Biochemist: The target is I-spanin, with the sequence: MFNPYVIIGVLSVSLAGAGYFGYYQTKQLGAAEAKLEAANLEIKNKEATITQLQIENGKIIEKAQRYQADVQRVQIEKDRIKEKSIKDLGRVEKIAKRKSKLYEKLINKDYKNTQRQLEELTQ

The starting minibinder is: SDLAIRLLRRRERTLRRVERAINGGAPSEENQTRAYYLFGRVYIQTGIMLVIVKQEEGADSELYRQIRRVHDLAAQLLSN

Predicted structure:
Amino acid sequence: MFNPYVIIGVLSVSLAGAGYFGYYQTKQLGAAEAKLEAANLEIKNKEATITQLQIENGKIIEKAQRYQADVQRVQIEKDRIKEKSIKDLGRVEKIAKRKSKLYEKLINKDYKNTQRQLEELTQ
Amino acid sequence: SDLAIRLLRRRERTLRRVERAINGGAPSEENQTRAYYLFGRVYIQTGIMLVIVKQEEGADSELYRQIRRVHDLAAQLLSN
């Protein structure tokens, strides 16, 4: 005997089951989308961090190159000053043997100025 | 002569202070160049003084030894 109330009951349970299953799957998809979006934001943040580090590395490299150029320039100047001082002393020693009183006066006059300039570098 | 020896001792102390100043910290290129120029000037000045004092007082004199000390220090500083 076909009972209409049994048919309505089965259809109602089936509809509730289908609705519950659809809701559950929609929730799982939304959670997966949220995880994917969070991962994408993290990737973008890491890309921004990498870009900033590349900029800072470029600045550090440029500063190091300028420092290296300055060190080389100072070393060349130091070598030139050393060689010139040795040559000048050798030339002047020959003259000083003949003109010692003239050189004594020039050295005494220049002593105070040289001492002042040296002391300025110690401040 | 005592005055000259005191001035040479002051010069020696000042050269050592300048060396510490340019080796300590991060001295500017300008200050390092100025220091080496002045080391060269002291080297020449004391070298001439050695010639004069050797002729007038001899290489055994205390004044000659003090000048030699400053001259050798300047030469060492130019070699750094």

All structures and outcomes here are computed predictions, and none has been measured.

What happens on mutating the binder's threonine 14 to histidine, in helix 1?

Structural biologist: The modelled interaction gets weaker, so the starting design remains our baseline. Thr14 hydrogen-bonds to target Gln115 and nestles against that residue, Leu118 and Glu119. With histidine, the binder cannot be placed reliably. The ring may be too bulky for a spot that suits a small hydroxyl-bearing side chain.

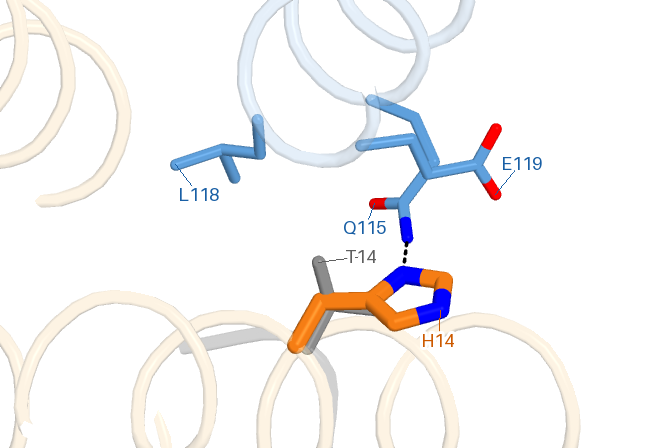
Binder threonine 14 (gray) to histidine (orange), with target Gln115, Leu118 and Glu119 in blue. The close-ups each come from a single predicted structure, whose polar contacts are dashed; some don't hold up in repeat predictions, and the text doesn't count them.

Biochemist: What about isoleucine 48 to methionine, in the binder's helix 2?

Structural biologist: That weakens the modelled interaction, and isoleucine stays. Ile48 rests on a hydrophobic patch formed by target Val92, Tyr103 and Ile107. The mutant yields no trustworthy arrangement, but methionine is also hydrophobic, so isoleucine's compact, branched shape probably matters.

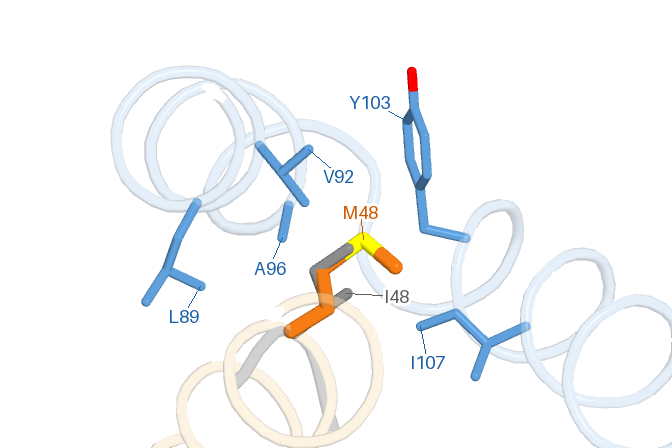
Binder isoleucine 48 to methionine, with target Val92, Tyr103 and Ile107.

Biochemist: And threonine 33 to isoleucine, on the same helix?

Structural biologist: The modelled interaction gets stronger, and this design becomes the baseline. Thr33 only grazes target Val74, Glu77 and Ile81, whereas Ile33 settles against Glu77. Even glutamate has a nonpolar stem, which the larger hydrophobic side chain may cover better.

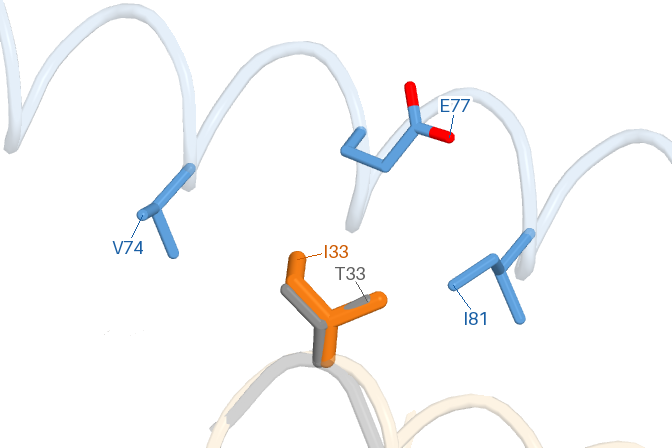
Binder threonine 33 to isoleucine, with target Val74, Glu77 and Ile81.

Biochemist: One turn along, how does the binder's tyrosine 36 to isoleucine fare?

Structural biologist: The modelled interaction is far weaker, so the mutation is dropped. Tyr36 lies against target Lys78 and Ile81, and with isoleucine the binder's position becomes uncertain. A broad ring plausibly spans those side chains in a way that a short, branched one cannot.

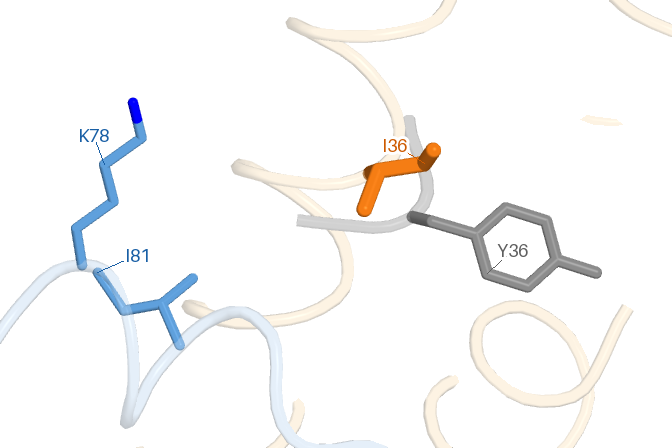
Binder tyrosine 36 to isoleucine, beside target Lys78 and Ile81.

Biochemist: And tyrosine 36 to valine, at that same position?

Structural biologist: This design has a weaker modelled interaction than the baseline, which keeps tyrosine. Valine still reaches target Lys78 and Ile81, so its partners alone don't explain the loss, though it may cover them less fully. Why it does less harm than isoleucine is unclear.

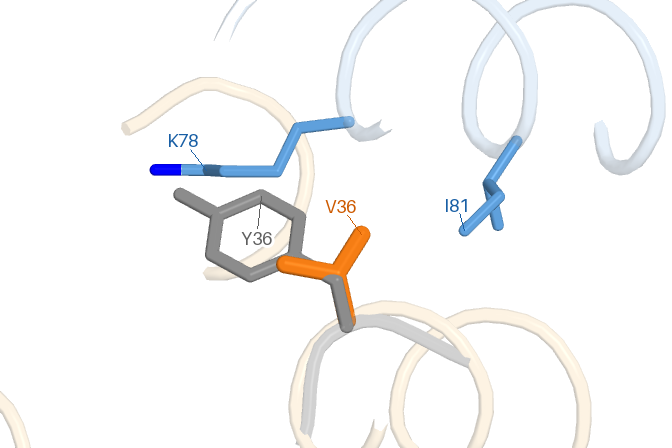
Binder tyrosine 36 to valine, beside target Lys78 and Ile81.

Biochemist: What does glutamate 29 to leucine do, near the start of the binder's helix 2?

Structural biologist: It leaves the modelled interaction about the same and isn't kept. Glu29 touches target Val74 and sits near Asp70, another negative charge. Leucine removes that pairing of like charges and contacts both residues, but binder Gln32 loses touch with target Val74. Those effects may cancel.

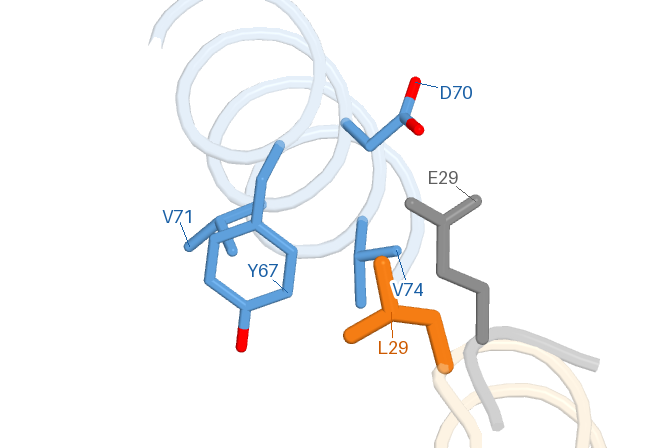
Binder glutamate 29 to leucine, with target Asp70 and Val74.

Biochemist: How about tyrosine 43 to methionine, midway along that binder helix?

Structural biologist: The modelled interaction hardly changes, and tyrosine stays. Either side chain lies against target Ser85, Ile86 and Leu89, and in the mutant binder Ile44 also meets that leucine. This spot seems to need nonpolar bulk more than a ring or hydroxyl.

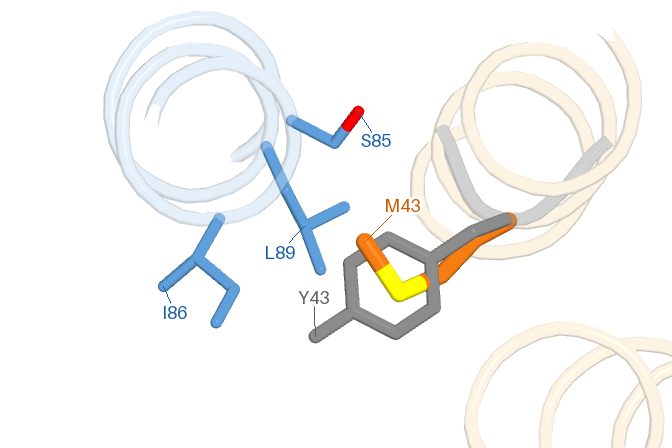
Binder tyrosine 43 to methionine, with target Ser85, Ile86 and Leu89.

Biochemist: And the binder's glycine 47 to methionine, a turn further on?

Structural biologist: The modelled interaction gets much weaker, so glycine is retained. Gly47 just brushes target Leu89 and Glu93, and methionine leaves no dependable model of the complex. The helices may pass too closely here to admit a long side chain.

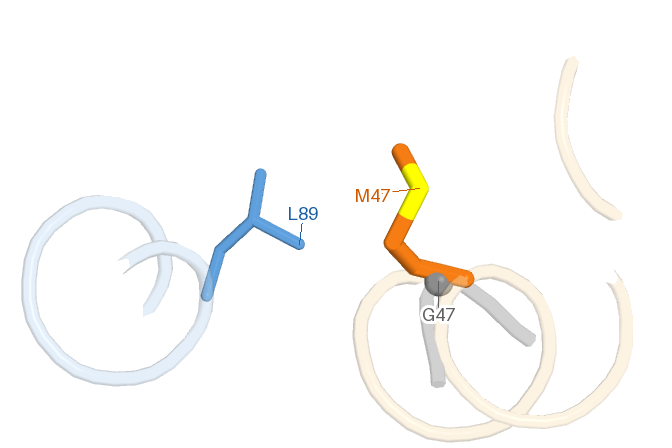
Binder glycine 47 to methionine, near target Leu89.

Biochemist: Back near the start of that helix, what about glutamate 29 to tyrosine?

Structural biologist: The modelled interaction is essentially unchanged, and the baseline stands. Tyrosine removes the negative charge near target Asp70 and contacts Tyr67 as well as Asp70 and Val74. As with leucine, extra contact at this edge of the interface appears to count for little.

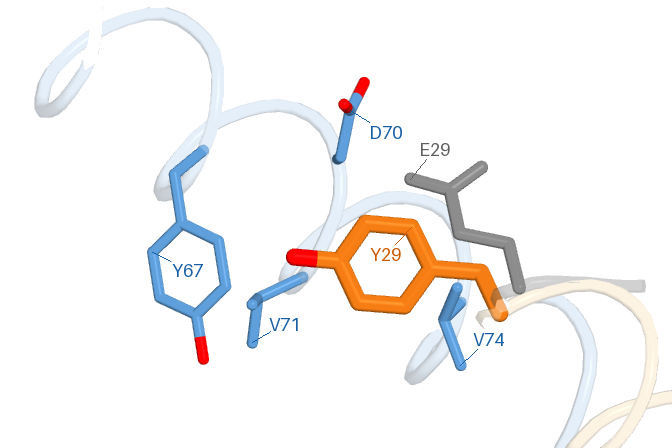
Binder glutamate 29 to tyrosine, with target Tyr67, Asp70 and Val74.

Biochemist: What comes of isoleucine 48 to arginine, in the binder's helix 2?

Structural biologist: A far weaker modelled interaction, so Ile48 remains. Where isoleucine fits against target Val92, Tyr103 and Ile107, arginine merely skims Tyr103. Binder Arg41, Tyr43 and Val51 also lose their packing against target Thr114, Ile86 and Ala96, respectively. A long, charged side chain probably suits neither the shape nor the chemistry of this patch.

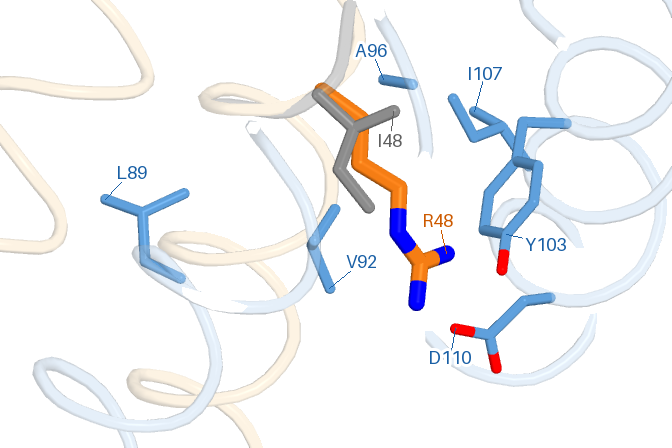
Binder isoleucine 48 to arginine, with target Val92, Tyr103 and Ile107.

Biochemist: And arginine 34 to proline, earlier in the same helix?

Structural biologist: That strengthens the modelled interaction, and Pro34 joins Ile33 in the baseline. Arg34 forms a salt bridge with target Glu120 and leans on Leu121, while proline scarcely reaches Leu121. Binder Leu38 now packs against that leucine, and binder Arg41 hydrogen-bonds to target Gln117. Binder Glu29 is no longer close to target Asp70, although binder Asn31 and Gln32 lose contact with target Leu121 and Val74, respectively. Proline usually disrupts helices, but here it may let the neighbours settle more favorably.

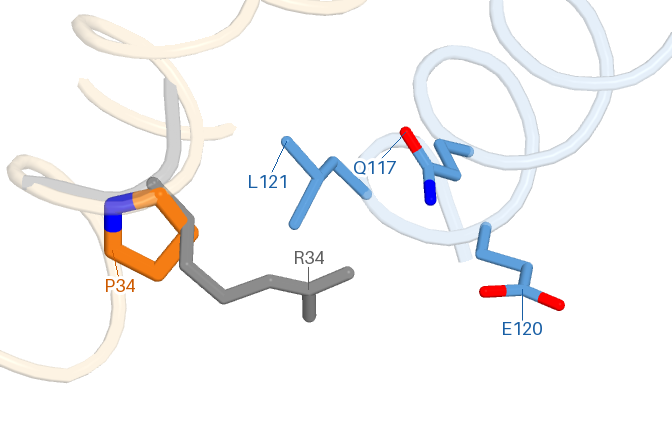
Binder arginine 34 to proline, with target Gln117, Glu120 and Leu121.

Biochemist: On that baseline, how does the binder's tyrosine 36 to leucine do?

Structural biologist: The modelled interaction weakens, and tyrosine is kept. Leucine preserves the contacts with target Lys78 and Ile81. Binder Glu29 and Gln32 gain packing against target Arg73 and Val74, respectively, but Gln32 loses its hydrogen bond to target Lys78. With isoleucine, valine and leucine all falling short, I infer a preference for the larger aromatic side chain.

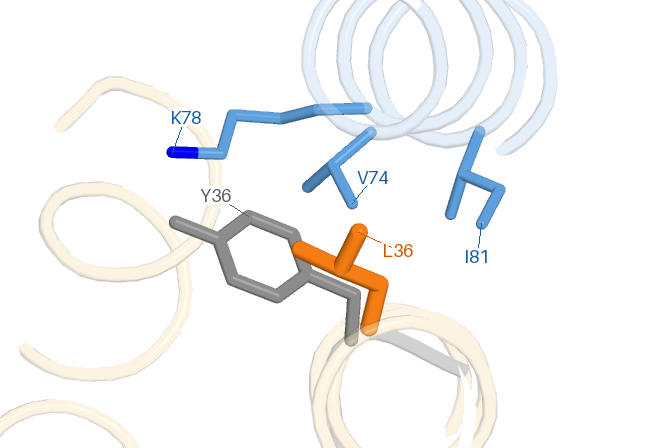
Binder tyrosine 36 to leucine, with target Val74, Lys78 and Ile81.

Biochemist: What about its neighbour, alanine 35 to tyrosine?

Structural biologist: The modelled interaction comes out weaker, so alanine stays. Ala35 makes only glancing contact with target Leu121, whereas tyrosine presses against it and hydrogen-bonds to its backbone. Binder Glu29 also gains a salt bridge to target Lys78, and binder Ile33 meets target Val74. However, binder Thr14 loses packing against target Gln115, as does binder Val18 against target Leu118 and Leu121. The ring may make its own contacts at helix 1's expense.

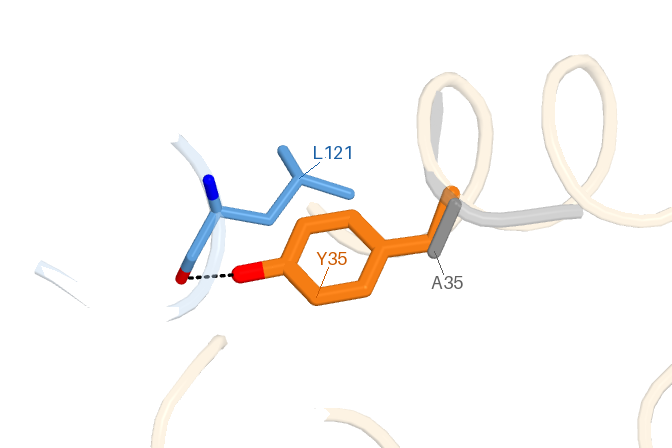
Binder alanine 35 to tyrosine, beside target Leu121.

Biochemist: And glycine 40 to phenylalanine, in the middle of the binder's helix 2?

Structural biologist: This makes the modelled interaction much weaker and isn't carried forward. Gly40 lightly touches target Ser85, and the mutant has no reliable placement. My inference is that the ring has no room where the target helix runs past.

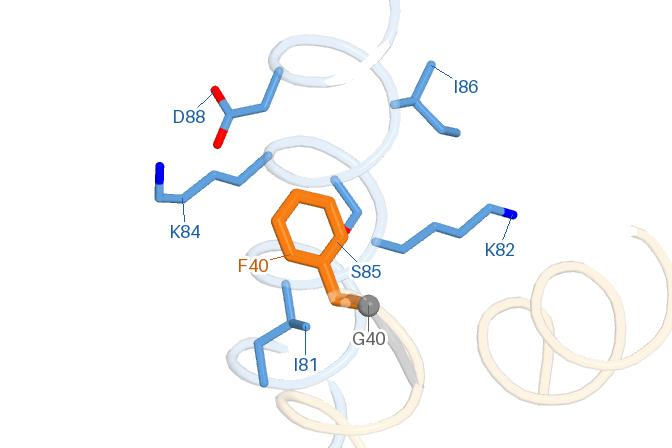
Binder glycine 40 to phenylalanine, overlaid on the baseline's pose, with target Ile81, Lys82, Ser85 and Ile86.

Biochemist: Toward that helix's far end, what does isoleucine 52 to threonine do?

Structural biologist: The modelled interaction weakens sharply, so the baseline keeps Ile52. Isoleucine spans target Ser100, Tyr103 and Glu104, while threonine holds only Ser100. The smaller, more polar residue probably gives up too much packing for a new hydrogen bond, from binder Gln45 to target Thr114, to compensate.

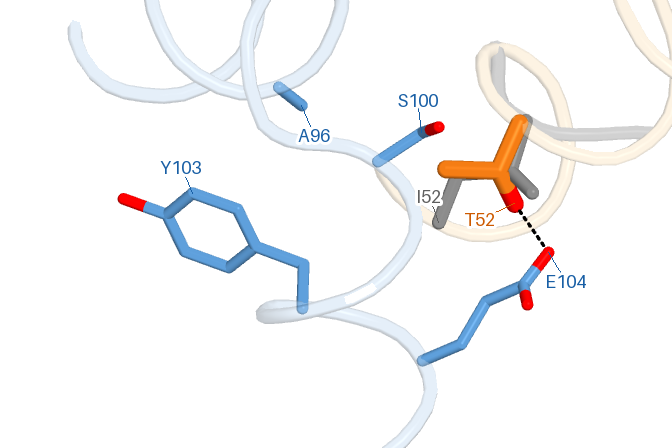
Binder isoleucine 52 to threonine, with target Ser100, Tyr103 and Glu104.

Biochemist: And next door in the binder, valine 51 to glycine?

Structural biologist: The modelled interaction gets weaker, and valine remains. Val51 sits against target Glu93 and Lys97, presumably along their nonpolar stems, whereas glycine makes no consistent contact. Binder Met49 picks up target Glu104, apparently without making up the loss. Glycine may also loosen the helix.

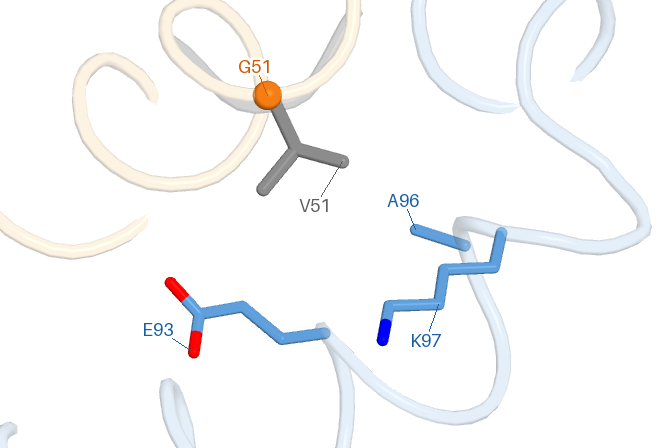
Binder valine 51 to glycine, with target Glu93, Ala96 and Lys97.

Biochemist: What about glutamate 56 to arginine, also in the binder's helix 2?

Structural biologist: The modelled interaction grows stronger, and the mutation is kept. Glu56 puts a negative charge near target Glu104, while Arg56 forms a salt bridge with it. Reversing the charge likely turns repulsion into attraction.

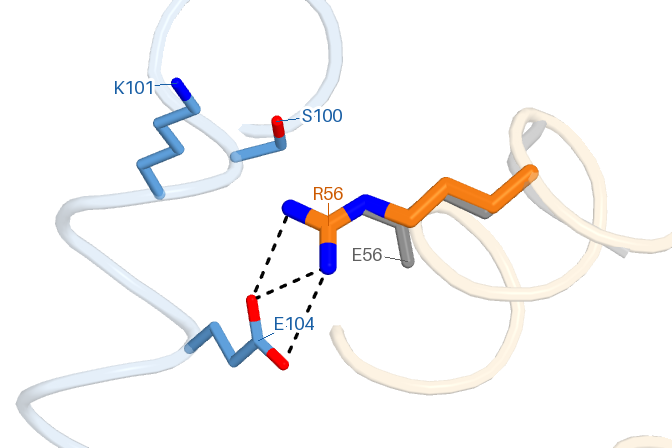
Binder glutamate 56 to arginine, with target Ser100, Lys101 and Glu104.

Biochemist: Which design is best overall?

Structural biologist: The one combining threonine 33 to isoleucine, arginine 34 to proline and glutamate 56 to arginine. Its modelled interaction is far stronger than the starting design's, and its interface is predicted with confidence.

Its sequence is: SDLAIRLLRRRERTLRRVERAINGGAPSEENQIPAYYLFGRVYIQTGIMLVIVKQREGADSELYRQIRRVHDLAAQLLSN

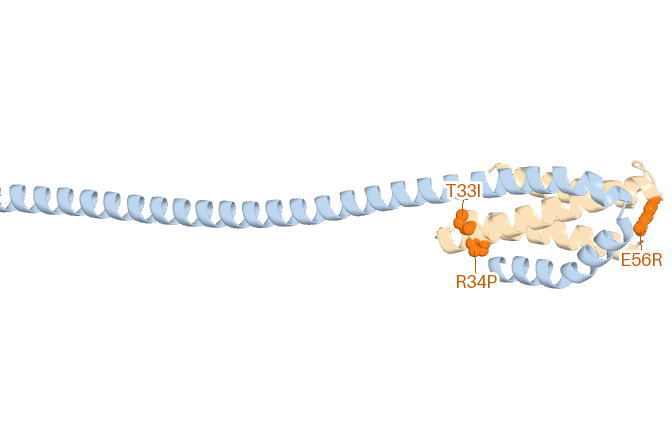
The whole complex, with the target pale blue, the binder pale orange, and binder Ile33, Pro34 and Arg56 as orange spheres.

Biochemist: So what does this target want from a binder?

Structural biologist: The predictions favor a long helix 2 with closely fitted side chains. That means branched hydrophobic residues at binder positions 48, 51 and 52, facing the target from Val92 to Ile107, plus tyrosine at 36 against target Lys78 and Ile81, and isoleucine at 33 against target Val74 and Glu77. They also favor proline at binder position 34 and a positive charge at 56, opposite target Glu104. On helix 1, binder Leu7, Arg10, Arg11, Thr14 and Val18 help cover the target from Tyr111 to Thr122, though only Thr14 is varied here.

Binder positions 29 and 43 tolerate the replacements tried, without gain. The predictions argue against adding bulk at binder positions 14 and 35, and especially at glycines 40 and 47. They also disfavor a long or charged side chain at 48, an aliphatic one at 36, and trimming the nonpolar side chains at 51 and 52.